# A minibinder for a putative membrane protein from Acetobacteraceae

The surface this binder covers is mostly helical, with patches of leucine and alanine, a cluster of aromatic side chains and a scattering of charges. It belongs to a putative membrane protein from Acetobacteraceae, and the sequence used may be just one domain. Nothing here rests on binding measurements: every structure and effect is predicted.

Target sequence: MIDRRALGVILAGAGLAGCTATAQPPGMVPPVPQGSIGAAPSRLRLQAIQGGAFLMQTAQLGATKAQRADLRRFAPFEVSEQQGLVQAFGLLGEAVPPPPPPAEKAAMLQQLQAASGMQFDQLFVAAQVQGHQEALTTYLAMAEDSAAPAADRAIALLAVDRIREHLTYLQASTQGRRLRR

Starting binder: MSRSDAEFASRDSAPEFNSAALAFLYSLLLRMRRKGRKMTPEEQEEFERELTAAAVDFFAQNSSSGMSPDKIRKAMKLLFEAFFDPRAERRRSH

The predicted pose of the binder on its target:
Amino acid sequence: MIDRRALGVILAGAGLAGCTATAQPPGMVPPVPQGSIGAAPSRLRLQAIQGGAFLMQTAQLGATKAQRADLRRFAPFEVSEQQGLVQAFGLLGEAVPPPPPPAEKAAMLQQLQAASGMQFDQLFVAAQVQGHQEALTTYLAMAEDSAAPAADRAIALLAVDRIREHLTYLQASTQGRRLRR
Amino acid sequence: MSRSDAEFASRDSAPEFNSAALAFLYSLLLRMRRKGRKMTPEEQEEFERELTAAAVDFFAQNSSSGMSPDKIRKAMKLLFEAFFDPRAERRRSH
């Protein structure tokens, strides 16, 4: 307990632009008085928002850089769906920025930014499949968590359906078997 | 060779993975948030019935990948609980 007080004092001196992402440590901030709407986001909601930001950022690159027509058509839909999910969660309480991406995701984004042509397309599909698989795990856990807020469970039920369709599309397109002419 | 839009592009099936579903969800949430504090219990019941019917109809036309009407109704019930729970006691008289 004493270490947490000293830690808070140390952070105040730096003017850290990113400290908001970790401003909610356990036991440090009193609970905000909240009902089922306006409650602080759960760990699963934060994980979904974090993964969604990665999916959206990579899809934004795909919308302009993908060479395959099927990927160029897919990428804007992914951006729109991730925006919809973030906006839906934002309507349940204060908008919360996505936590910083893990190092592996940041590296994948750098690789996509540098790549072009077929190399971009291959990296794009890999990043999208991995991100959707992780999102599926997170949203399934959210939908099945009877202790989760009802709105989170509802959003998760709808999101799982869309994620599964996107995975089917992405996995079918890995071989380009429909557009190879 | 290439004729009609038979590019055999997944675009022929593209509406099934269209992002319309989550944009539609967002519009529903907006309507709930703007309305929920201004309705009588009767108006709320009608609003909920109307939105649920619209959601079932929308997903029937824009998703066939396993979102049954029952799943849509369950999701809508959860959303109504989230936005209108403080008013649940008004419905108990029925």
């Amino acid at each position: 307990m004493i270490d947490r007080r000293a830690l808070g004092v140390i952070l105040a001196g730096a003017g850290l632009a990113g400290c908001t992402a970790t401003a909610q440590p356990p036991g440090m901030v009193p609970p905000v008085p909240q009902g089922s709407i306006g409650a602080a986001p759960s760990r699963l909601r934060l994980q979904a928002i974090q993964g969604g930001a990665f999916l959206m950022q990579t899809a934004q690159l795909g919308a302009t850089k993908a060479q395959r027509a099927d990927l160029r058509r897919f990428a804007p839909f992914e951006v729109s769906e991730q925006q919809g999910l973030v906006q839906a969660f934002g309507l349940l309480g204060e908008a919360v920025p996505p936590p910083p991406p893990p190092a592996e995701k940041a590296a994948m984004l750098q690789q996509l930014q540098a790549a072009s042509g077929m190399q971009f397309d291959q990296l794009f599909v890999a990043a999208q499949v991995q991100g959707h698989q992780e999102a599926l795990t997170t949203y399934l856990a959210m939908a099945e968590d009877s202790a989760a807020p009802a709105a989170d469970r509802a959003i998760a039920l709808l999101a799982v359906d869309r994620i599964r369709e996107h995975l089917t599309y992405l996995q079918a397109s890995t071989q380009g078997r429909r557009l190879r002419r | 060779m290439s004729r009609s839009d038979a590019e055999f592009a997944s675009r022929d099936s593209a509406p099934e993975f269209n992002s319309a579903a989550l944009a539609f969800l967002y519009s529903l949430l907006l309507r709930m948030r703007r309305k929920g504090r201004k309705m009588t219990p009767e108006e709320q019941e009608e609003f909920e019935r109307e939105l649920t019917a619209a959601a079932v109809d929308f997903f029937a036309q824009n998703s066939s990948s396993g979102m049954s009407p029952d799943k849509i109704r369950k999701a809508m019930k959860l959303l109504f609980e989230a936005f209108f729970d403080p008013r649940a006691e008004r419905r108990r008289s029925h």

Each variant is made from the current lead, the best design so far, and compared with it. Mutated positions always belong to the binder.

## The binder's first helix and the target's L91

Binder S19 rests on target F77, and Y26 on target Q87 and L91. What is the predicted verdict on S to R at position 19 with Y to F at position 26?

Detrimental. The variant finds no reliable placement on the target. Arginine adds bulk and charge while phenylalanine removes a hydroxyl, and either could be responsible.

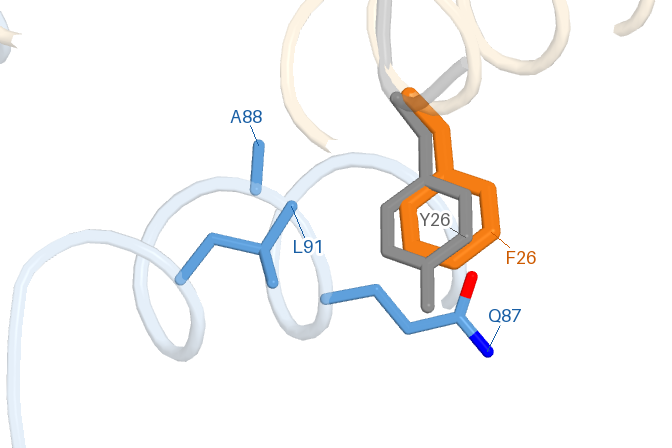
Y to F at position 26, overlaid on the earlier pose near target Q87, A88 and L91, with the old side chain gray, the new one orange and target residues blue. Each close-up shows one of several predicted models, with close polar atoms joined by dashes; the description keeps to bonds found in a majority of the models.

Say we put L to R at position 30, where the leucine only grazes target L91. Is a gain, a loss or no real change in binding predicted?

A gain, and this becomes the current lead. The binder shifts and R30 lies against target L91. Arginine's long stem can probably cover the leucine while its charged tip stays in water.

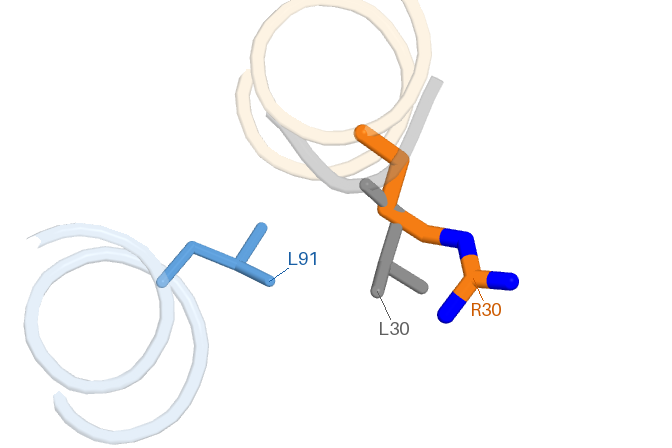
L to R at position 30, beside target L91.

## The target's alanine patch and the first helix

Binder L79, in the third helix, sits on target A151 and A154. Is the variant with L to F at position 79 predicted to bind less well than the current lead?

Yes, far less well, with no dependable pose. Alanines let a helix approach closely, and a rigid ring may not fit the space that leucine fills.

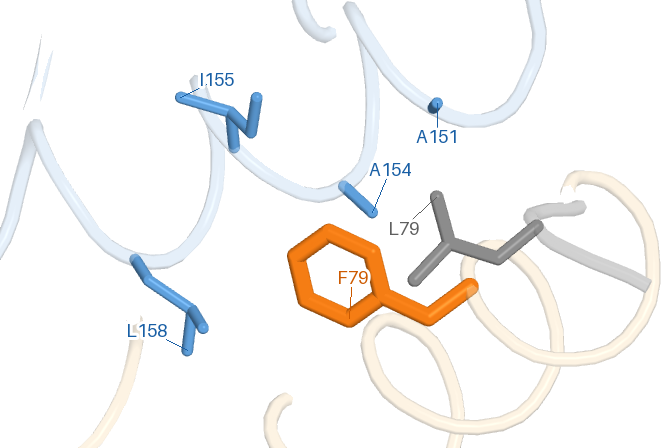
L to F at position 79, with target A151, A154, I155 and L158.

Binder F17 touches target F74, F77 and Y169, while L29 touches target A88 and L91. What is the computed verdict on F to N at position 17 with L to I at position 29?

Strongly detrimental, and no convincing complex forms. Losing a ring from the aromatic cluster could explain it, as could branching next to the backbone at 29.

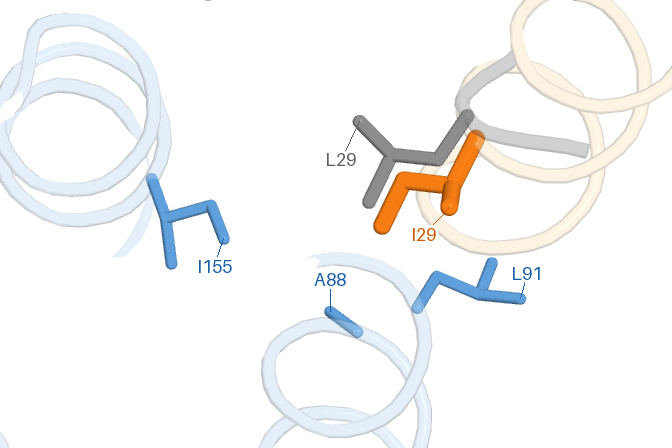
L to I at position 29, overlaid on the earlier pose near target A88, L91 and I155.

Binder K74 lies on target L157, near the like charge of R153, and A82 meets target A151. Say we introduce K to N at position 74 and A to V at position 82: what is expected of binding?

A large loss, leaving the placement uncertain. Any relief from charge repulsion may be outweighed by losing lysine's stem or by crowding at 82.

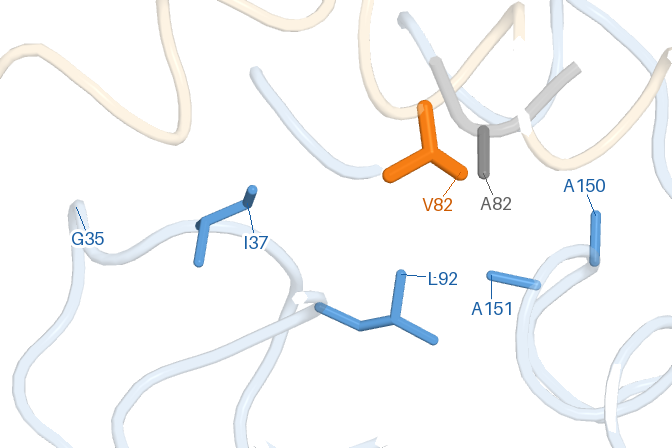
A to V at position 82, with target I37, L92, A150 and A151.

## Around the target's F77 and R162

Binder P15 has no lasting target contact, and R33 now only brushes target L91. Is the variant with P to L at position 15 and R to K at position 33 expected to bind less well?

No, it is predicted to bind far better, and both mutations enter the current lead. L15 nestles against target R73, F74, F77 and Y169, and K33 hydrogen-bonds to the backbone of target L91. In the shifted pose, binder R11 and E16 form salt bridges with target D70 and R73 respectively, although binder A21 leaves target R162. Trading proline for leucine plausibly steadies the helix and covers the aromatic cluster, but neither mutation is tested alone.

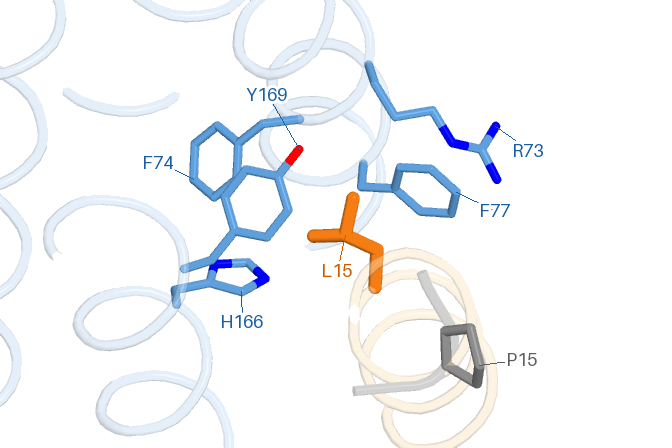
P to L at position 15, with the old binder overlaid on the new pose near target R73, F74, F77 and Y169.

Binder F17 now just skims target R162, N18 hydrogen-bonds to target R162 and H166, and L79 covers target A151 and A154. What is the modelled verdict on F to L at position 17, N to A at position 18 and L to E at position 79?

Very detrimental, with no trustworthy pose. Alanine cannot make asparagine's side-chain hydrogen bonds, and glutamate brings charge to a nonpolar patch, so there are several suspects.

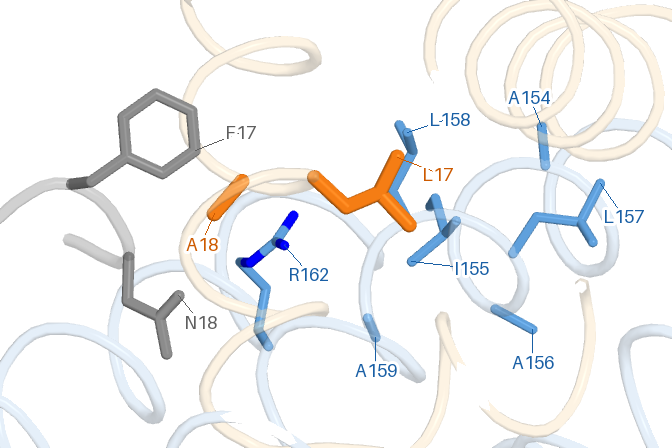
N to A at position 18 and F to L at position 17, overlaid on the earlier pose near target L158 and R162.

Say we make S to M at position 19, where serine touches target F77 and E81 and has a backbone hydrogen bond with E81. Does predicted binding rise, fall or hold?

It falls. M19 reaches target F77 and S80 but loses E81, and the shifted binder gives up contacts with target A151, A154 and I155. A purely nonpolar side chain may suit this partly polar spot poorly.

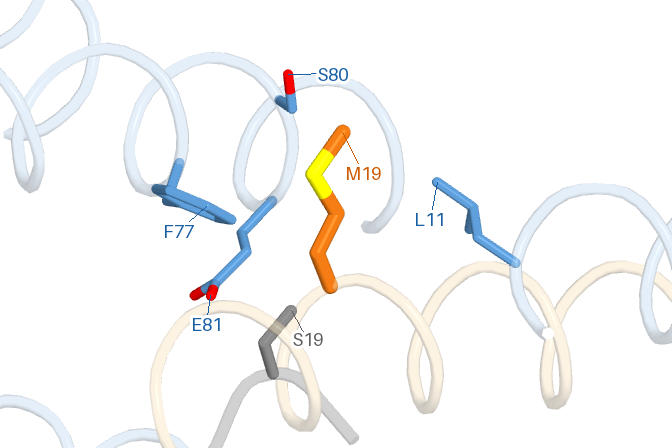
S to M at position 19, with target F77, S80 and E81.

## Around the target's L91 and L92

Binder L29 lies on target A88 and L91, R30 on target L91, and L79 on the alanine patch. Is the variant with L to V at position 29, R to Y at position 30 and L to T at position 79 predicted to bind less well?

Yes, much less well, and it cannot be placed with confidence. Valine and threonine have less reach than leucine and favor helices less, though tyrosine may share the blame.

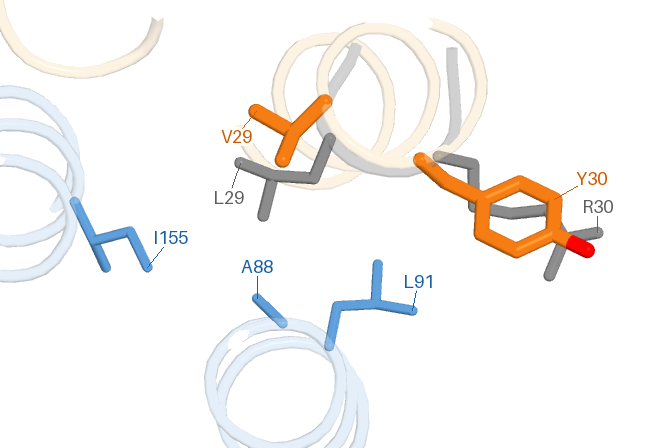
R to Y at position 30 and L to V at position 29, overlaid on the earlier pose near target A88 and L91.

Binder K33 bonds to the backbone of target L91, and A82 fits against target I37, A150 and A151. What is the predicted verdict on K to Y at position 33 with A to Y at position 82?

Detrimental. Y82 hydrogen-bonds to the backbone of target L92, but Y33 hardly reaches target L91, and binder L29 slips off it. The new bond apparently cannot repay those losses.

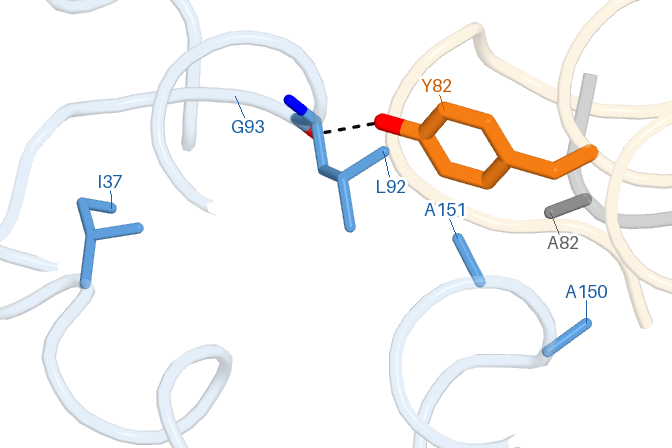
A to Y at position 82, with target I37, L92, A150 and A151.

Say we try Y to W at position 26, where tyrosine leans on target Q87 and L91. Is a gain, a loss or no real change expected?

A loss. W26 settles on target G84, L85 and A88 instead, and binder L22, L25 and F59 lose target L85, I155 and L158 respectively. The larger ring seems to pry neighboring contacts apart.

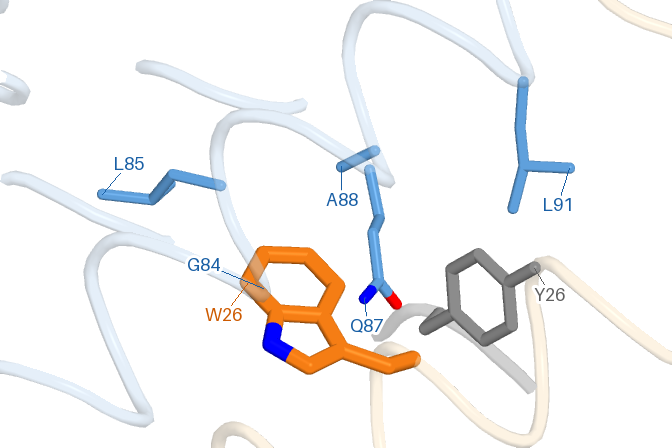
Y to W at position 26, with target G84, L85, Q87, A88 and L91.

## Polar contacts, the third helix and the rim

Binder N18 hydrogen-bonds to the backbone and side chain of target R162 and to H166, while touching E165. Is the variant with N to E at position 18 expected to bind less well?

Yes, far less well. E18 gains a salt bridge with target R162, but loses the earlier hydrogen bonds and sits near the negative E165. This site probably needs a neutral amide that can both donate and accept.

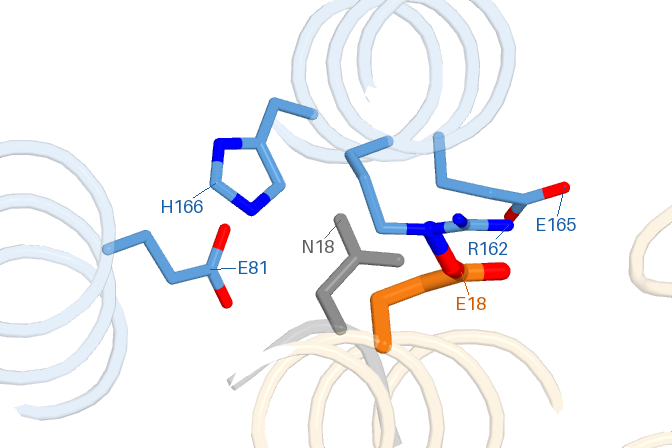
N to E at position 18, with target R162, E165 and H166.

Binder L78 touches target A150, R153 and A154, F83 touches target I37 and L92, and R91 grazes target G35. What is the computed verdict on L to M at position 78, F to L at position 83 and R to Q at position 91?

Strongly detrimental. M78 adds target L157, but L83 misses I37, Q91 holds no steady contact, and binder L29 leaves target L91. Looser packing may be the cause, with no single mutation implicated.

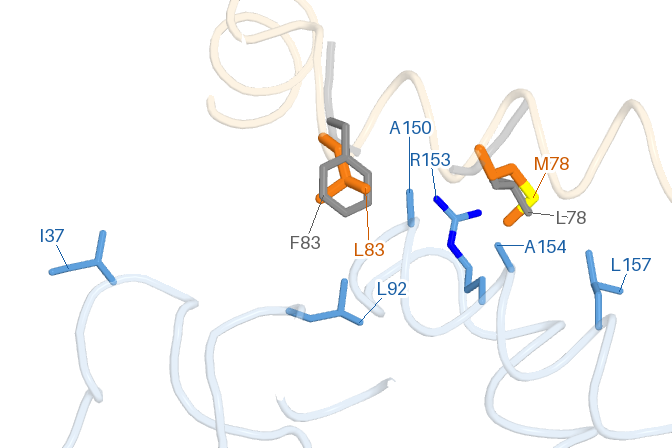
L to M at position 78 and F to L at position 83, with target I37, L92, A150, R153, A154 and L157.

Say we introduce A to N at position 88, where the binder's alanine lightly meets target S36. What happens to predicted binding?

No real change, so the current lead stays. N88 only brushes target G35 and S36, likely too peripheral to matter.

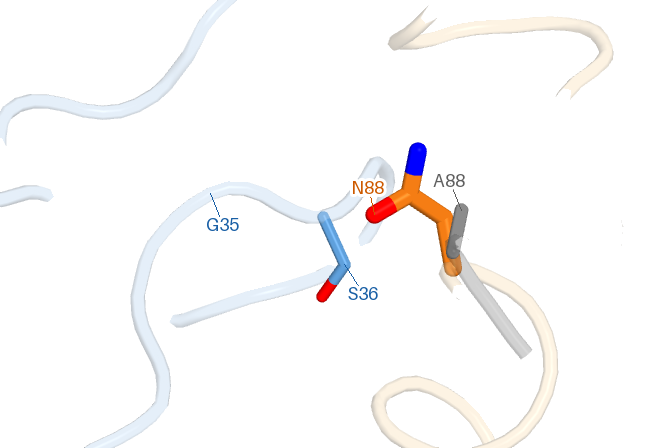
A to N at position 88, with the old binder overlaid on the new pose near target G35 and S36.

Binder L29 contacts target A88 and L91, A75 contacts target A154, L157 and L158, and A82 contacts target I37, A150 and A151. Is the variant with L to V at position 29, A to I at position 75 and A to I at position 82 predicted to bind less well?

Yes, by a wide margin. V29 and I82 reach target L92, but V29 loses A88, I82 loses I37, and I75 keeps only L157. Bulk in place of the alanines may push the helices apart.

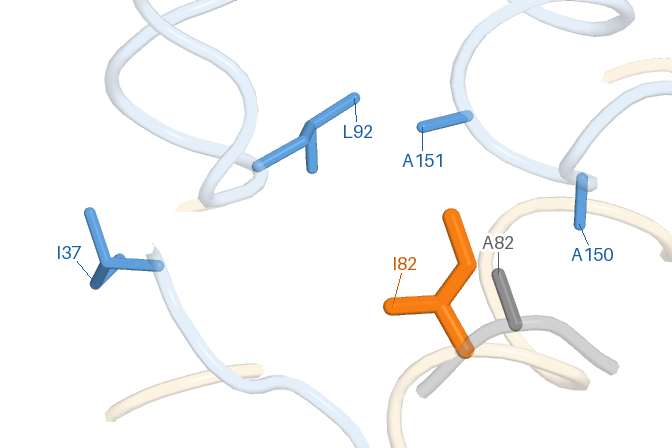
A to I at position 82, with target I37, L92, A150 and A151.

What is the modelled verdict on L to K at position 79, where leucine covers target A151 and A154?

Highly detrimental. K79 makes no lasting contact, and in the shifted pose binder N18 loses hydrogen bonds to target R162 and H166. With aromatic, polar and charged replacements all appearing in poorer variants, the patch seems to need leucine's shape and greasiness together.

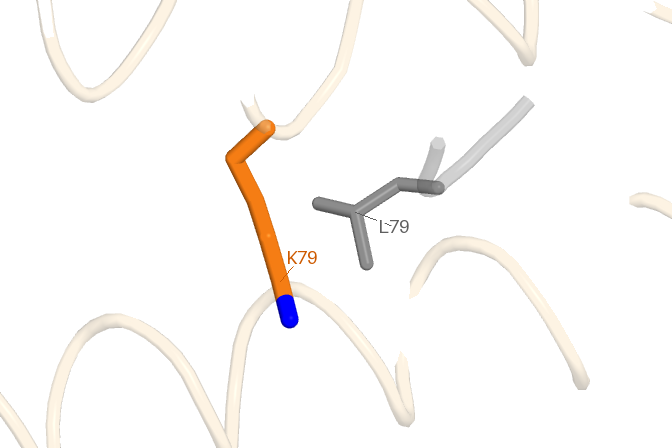
L to K at position 79, with the old binder overlaid on the new pose and no target residue close enough to draw.

Binder S19 meets target F77 and E81, L22 meets target E81 and L85, and loop residue S65 has a backbone hydrogen bond with target R162. Say we combine S to Q at position 19, L to I at position 22 and S to L at position 65: is a gain, a loss or no real change predicted?

A gain, and all three join the current lead. Q19 keeps the backbone bond with target E81 and, unlike methionine, hydrogen-bonds to S80. I22 adds target G84 and R162, while L65 retains its bond and rests on target E165. Extending contacts while preserving hydrogen bonds probably helps, though the credit cannot be divided.

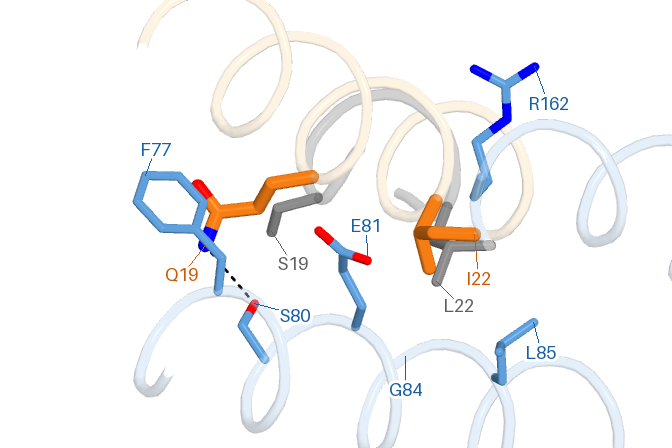
L to I at position 22 and S to Q at position 19, with target F77, S80, E81, G84, L85 and R162.

## What does this target want from a binder?

That last variant is the best overall, predicted to bind far better than the start and with a confidently modelled interface. It carries L15, Q19, I22, R30, K33 and L65.

Final binder: MSRSDAEFASRDSALEFNQAAIAFLYSLLRRMKRKGRKMTPEEQEEFERELTAAAVDFFAQNSSLGMSPDKIRKAMKLLFEAFFDPRAERRRSH

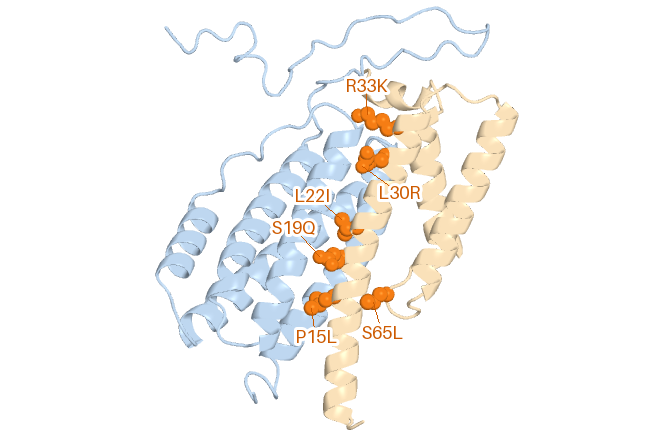
The final complex, with the target pale blue, the binder pale orange and side chains that differ from the start as orange spheres.

Along the binder's first helix, the predictions favor leucine at 15 on the target's aromatic cluster, flanked by charged residues pairing with target D70 and R73. They favor neutral amides at 18 and 19 and an aliphatic side chain at 22. Around target L91, they favor tyrosine at 26, leucine at 29 and long, positively charged side chains at 30 and 33.

In the third helix, they favor leucines at 78 and 79 over the target's alanine patch, small residues at 75 and 82, and phenylalanine at 83, although only 79 is tested alone.

The predictions argue against glutamate at 18, methionine at 19, tryptophan at 26, and a ring or a charge at 79. Variants with branching next to the backbone at 29 or extra bulk at 82 also fare poorly, always in combination with other mutations. A new salt bridge or a larger side chain is unlikely to help if it displaces the contacts already there.